A phenylalanine sits on one of the helices of this target, a DNA-binding HxlR family transcriptional regulator from Actinomycetes, and our starting minibinder folds its third and fourth helices around the ring. Every structure and binding effect here comes from computation, not from measurement.

The target: MDRDEFVADCRVRAVTDLFAHTWDPVVLFTLSAGPHRRRELRDAIGGISDKVLTQALHRLLSSGLIDRRAHAEAPPRVVYALTGLGQSLVDGPISALGRWAEEHGDELLDAQERKDPFDPRGEAVDPLTIS

The starting binder: SESRELFRRFVERLARLLRRRSGDPELPARVERRFERLRRRGRGSAEAIVRIALSIFAEAHQRGVPPDALLAILLLAAHYYQRARRAEAAERSS

That phenylalanine is the target's F29. Each candidate alters the best binder so far, which I call the reference, and is compared with it.

## G23K and L75N

The binder's G23 lies in a loop with no lasting target contact, while its L75, on helix 4, rests against the target's L97. The pair of changes is predicted to reduce affinity sharply. No reliable bound arrangement emerges. A polar asparagine probably suits leucine's greasy surroundings poorly, though the lysine may contribute.

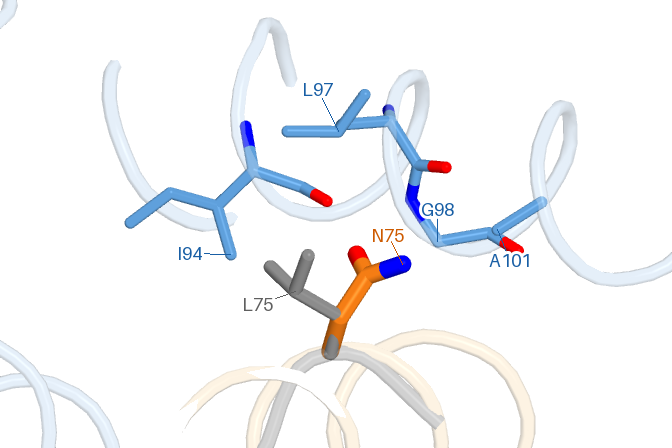
L75N laid onto the reference pose near target I94, L97, G98 and A101, with the old side chain gray, the new one orange and target residues blue. These views use one predicted model apiece and draw its polar contacts as dashes; the text counts only contacts that most of the models share.

## R13Y, A77F and Q82T

On binder helix 1, R13 forms salt bridges with the target's E102 and D106. On helix 4, A77 touches target F29 and Q82 hydrogen-bonds to the backbone of target D91. For this variant, computed binding strength shrinks greatly. F77 still meets F29, but Y13 and T82 only graze the target. The lost polar links may matter, as may crowding, since the binder's V50 and Y81 come off F29.

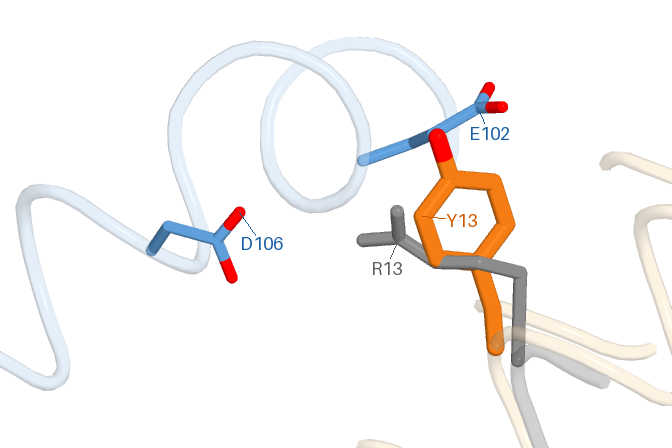
R13Y beside target E102 and D106.

## L71I and R85D

The binder's L71 leans on target F19, and its R85 pairs with target D91. My guess, from the modelling, is that these changes weaken binding severely. I71 keeps its contact, whereas D85 has no partner. Placing a negative charge near D91 is the likelier problem.

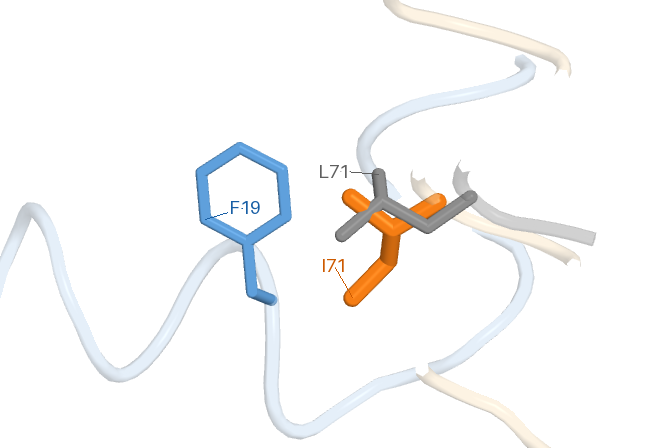
L71I beside target F19.

## L54E, L71Q and L74H

These binder leucines cover nonpolar ground: L54 meets the target's F29, T30 and A44, L71 meets F19, and L74 meets P25, V26 and F29. The variant's predicted grip is far looser than before. The model cannot place it with confidence, plausibly because burying polar groups here means stripping off their water with little in return.

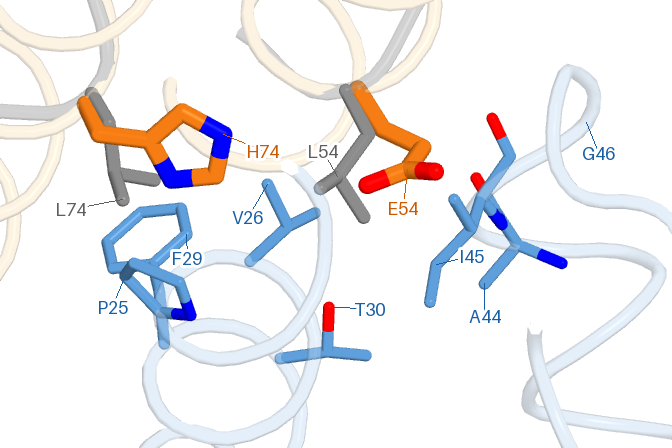
L54E and L74H laid onto the reference pose near target P25, V26, F29, T30, A44, I45 and G46.

## R13K and S22D

The binder's R13 bridges to target E102 and D106, and its loop residue S22 has no steady partner. The short version: likely no change in predicted binding. K13 holds E102 alone, D22 stays free, and binder R20 loses its bridge to D106. Those links to D106 look dispensable, but the reference stays.

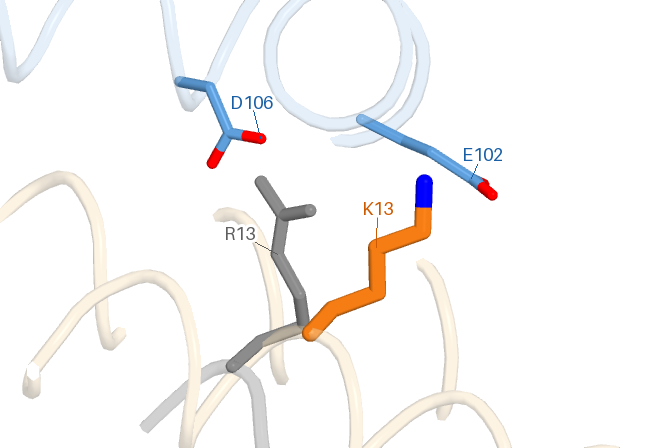
R13K beside target E102 and D106.

## L74Q and R85Y

The binder's L74 spans target P25, V26 and F29, while R85 offsets the charge of target D91. These changes are predicted to lower affinity substantially. Q74 retains only V26, and Y85 makes no lasting contact. Losing either the nonpolar cover or the salt bridge could explain it.

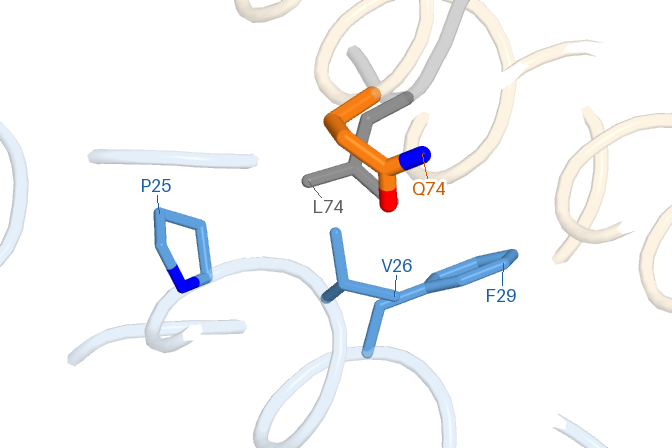
L74Q near target P25, V26 and F29.

## R20I and A58Q

Binder R20 bridges to target D106 and lies against L109. A58, on helix 3, brushes the target's W23 and its loop at I45, G46 and G47. Modelled binding strength falls steeply. I20 keeps L109 but cannot form a salt bridge, and Q58 presses against the glycines. Since R20's bridge has already vanished once without evident cost, I suspect glutamine is too bulky here.

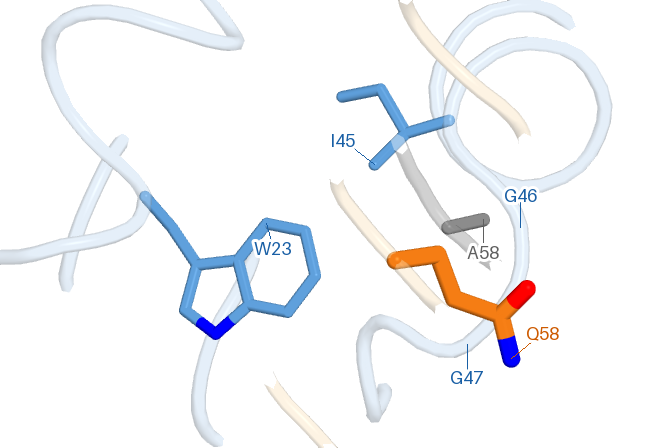
A58Q near target W23, I45, G46 and G47.

## F57V, L71M and L74I

The binder's F57 covers target T22, W23 and V26, with L71 on F19 and L74 on P25, V26 and F29. I expect this trio to weaken binding considerably. V57 reaches only W23, and I74 gives up P25, although M71 touches both F19 and P25. All remain hydrophobic, so size and shape seem to matter too.

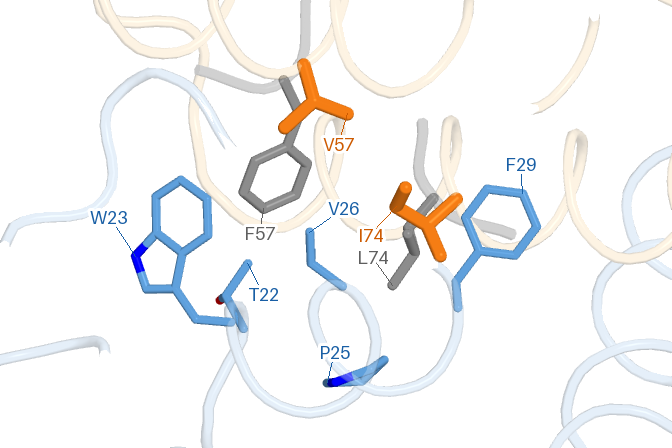
L74I and F57V near target T22, W23, P25, V26 and F29.

## A77V and Y81T

Binder A77 and Y81 both touch target F29, and Y81 also reaches A33. The computed grip is much looser than before, with no dependable docking geometry. Both replacements branch close to the backbone, which helices tend to dislike, and valine may crowd F29.

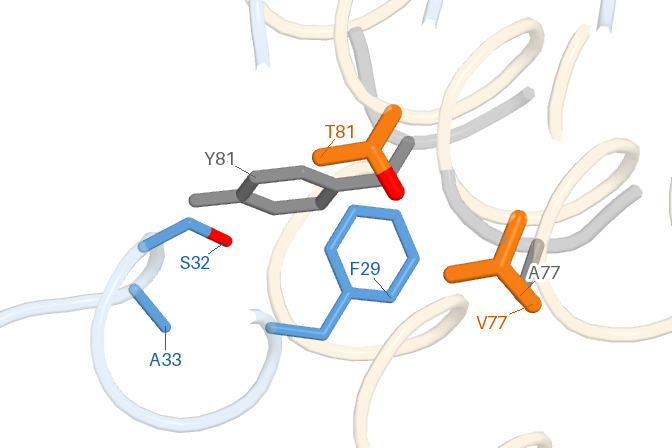
Y81T and A77V near target F29, S32 and A33.

## A69M, L75H and A77I

On binder helix 4, A69 has no regular partner, L75 touches target L97, and A77 touches F29. In short, the prediction is far worse binding. Again the binder finds no convincing placement. A more polar residue at 75 and a larger one at 77 echo earlier setbacks, though neither is tested alone.

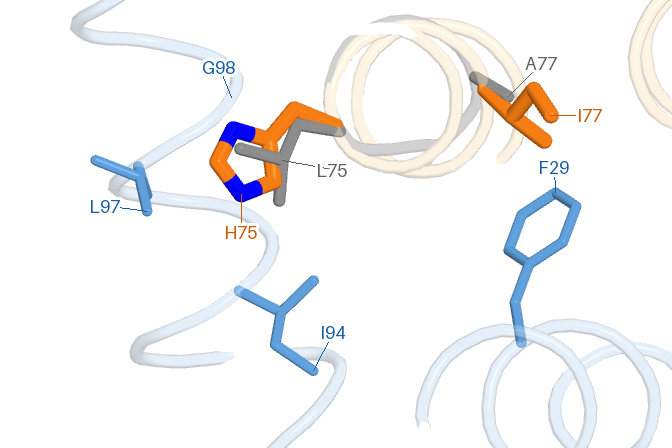
L75H and A77I laid onto the reference pose near target F29, I94, L97 and G98.

## S22E and G23W

Neither of these binder loop residues has a steady hold on the target. The changes are predicted to preserve affinity. The new side chains also stay clear, suggesting the loop has room to spare. Binder V50 picks up target A33, but the reference is unchanged.

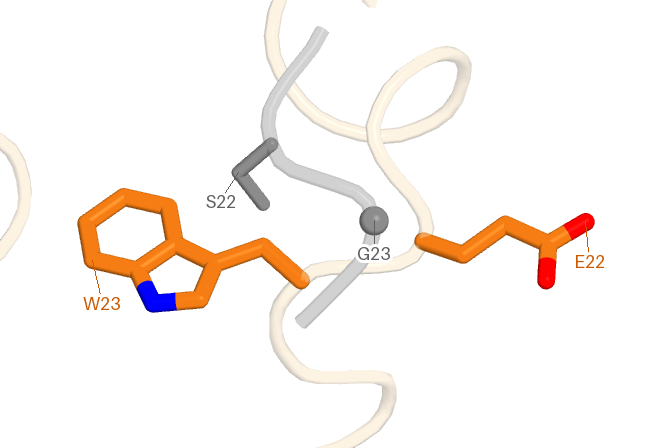
S22E and G23W, with the old binder laid onto the new pose and no target residue close enough to draw.

## A58G and L75P

The binder's A58 skims target W23 and the I45 to G47 loop, and L75 sits against target L97. Predicted binding strength declines. P75 touches I94 and L97, G58 grazes G46, and the whole binder shifts. Glycine and proline both tend to unsettle helices, which may account for the movement.

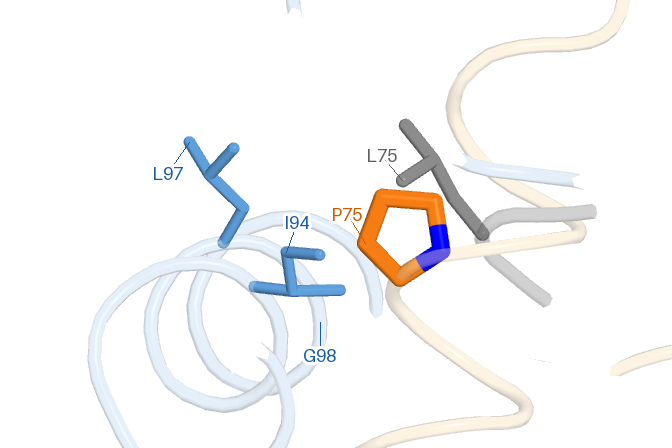
L75P near target I94, L97 and G98.

## G23V and P67Q

Binder G23, in the loop, and P67, early in helix 4, make no persistent target contact. My reading of the model is that these changes strengthen binding. Q67 hydrogen-bonds to the backbone of target F19, something proline cannot do, while V23 stays unengaged. That bond may be the reason, but the changes are not separated. This becomes the reference.

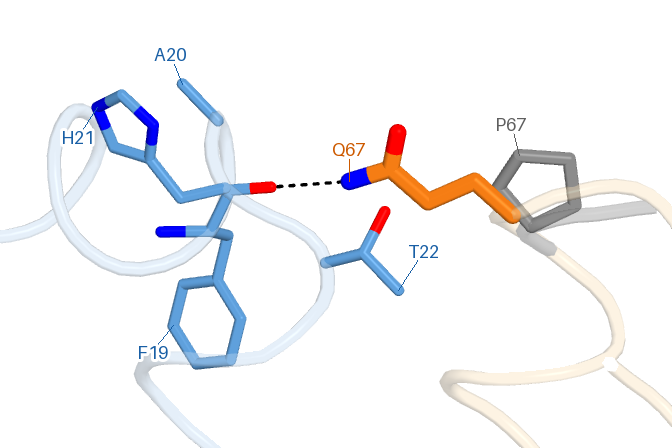
P67Q near target F19, A20, H21 and T22.

## R21M and L71Q

Binder R21 has no stable partner, and L71 rests on target F19. The modelled grip is no tighter or looser than before. M21 stays free and Q71 still touches F19, so position 71 appears to tolerate a polar residue, at least in this background. Neither change is kept.

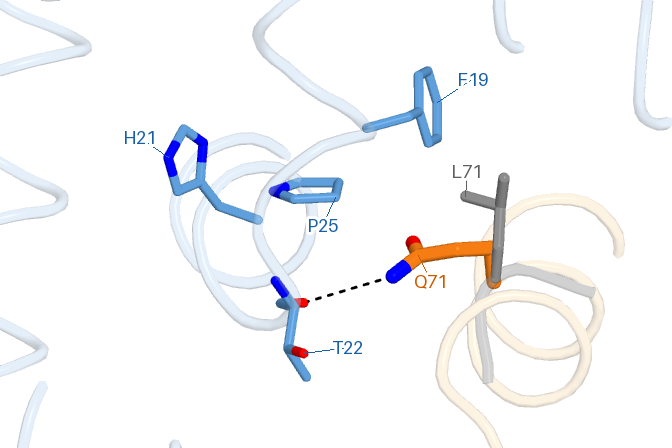
L71Q near target F19, H21, T22 and P25.

## L71W, Y80R and Y81M

The binder's L71 touches target F19, Y80 lies against E102 and hydrogen-bonds to it, and Y81 meets F29 and A33. The short version: much worse binding is expected. W71 spreads over F19, T22 and P25, R80 bridges to E102, and M81 touches F29 and S32. Meanwhile binder R13 loses its E102 bridge and F57 leaves T22, so the newcomers may be displacing useful contacts.

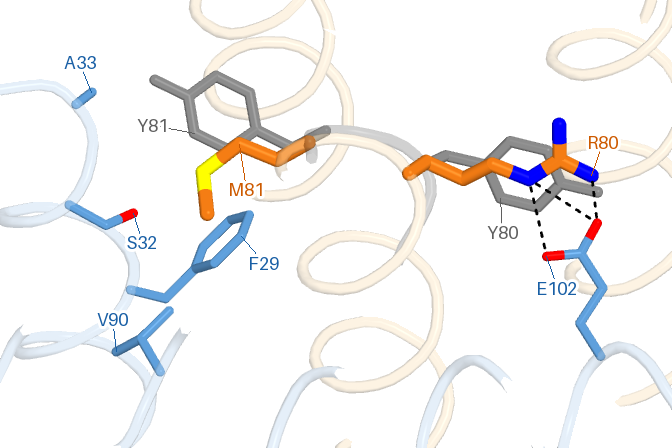
Y81M and Y80R near target F29, S32, A33, V90 and E102.

## A53F, A78V and Y81N

All of these binder positions border target F29: A53 faintly, A78 directly, and Y81 while also touching A33. Together the changes are predicted to enhance affinity. F53 now lies against V26 and F29, V78 reaches F29, I94 and S95, and N81 keeps F29. The larger residues at 53 and 78 plausibly fill space the alanines left empty. All are carried forward.

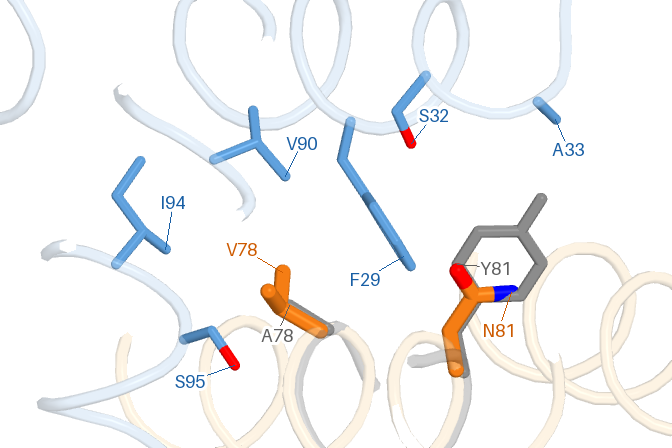
A78V and Y81N near target F29, S32, A33, V90, I94 and S95.

## V50L, L75F and H79Y

Binder V50 touches target F29, L75 touches L97, and H79 lies along G98, R99 and E102. For this variant, computed binding strength grows. L50 adds T30, F75 spans F19, I94 and L97, and Y79 keeps histidine's partners, while binder L71 comes off F19. Broader nonpolar coverage is a reasonable explanation, though no single change can claim it. These are kept.

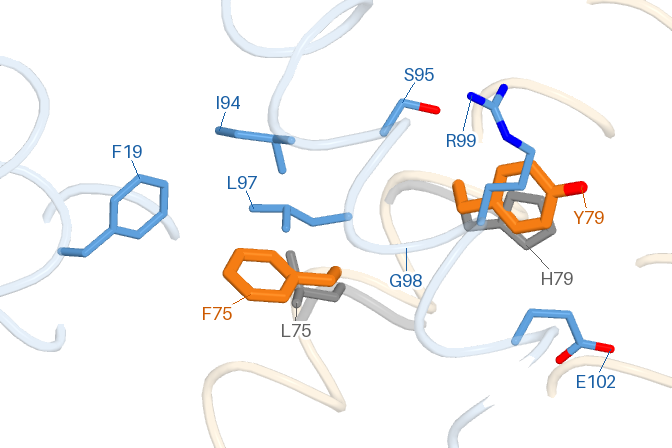
H79Y and L75F near target F19, I94, S95, L97, G98, R99 and E102.

## What the target wants

The best design carries G23V, V50L, A53F, P67Q, L75F, A78V, H79Y and Y81N. It is predicted to bind far better than the starting binder, with a confidently modelled interface.

Its sequence: SESRELFRRFVERLARLLRRRSVDPELPARVERRFERLRRRGRGSAEAILRIFLSIFAEAHQRGVPQDALLAILFLAVYYNQRARRAEAAERSS

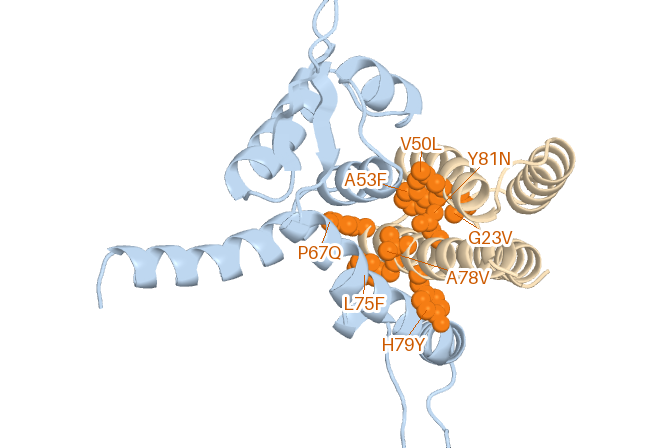
The final complex, with the target pale blue, the binder pale orange and side chains that differ from the start as orange spheres.

The predictions favor a close-fitting hydrophobic center. The binder's L50, F53, L74, A77 and V78 surround target F29, with L54 nearby on A44. Aromatic rings suit binder position 57, against the target's W23 and V26, and position 75, against F19, I94 and L97. Binder Y79 lies along target G98, R99 and E102.

Around that center, they favor polar partners for the target's acidic residues: a positive charge at binder position 13 and a tyrosine at 80 for E102, arginines at 16 and 20 for D106, D110 and E113, and Q82 and R85 for D91. Binder positions 22, 23 and 71 look more forgiving, and Q67's hydrogen bond does not persist in the final model.

Most changes came in groups, so the cautions are inferences. The predictions argue against polar residues at binder positions 54, 74 and 75, a small residue at 57, anything larger than alanine at 58 or 77, glycine or proline in the middle of the contact helices, and giving up the positive charge at 85.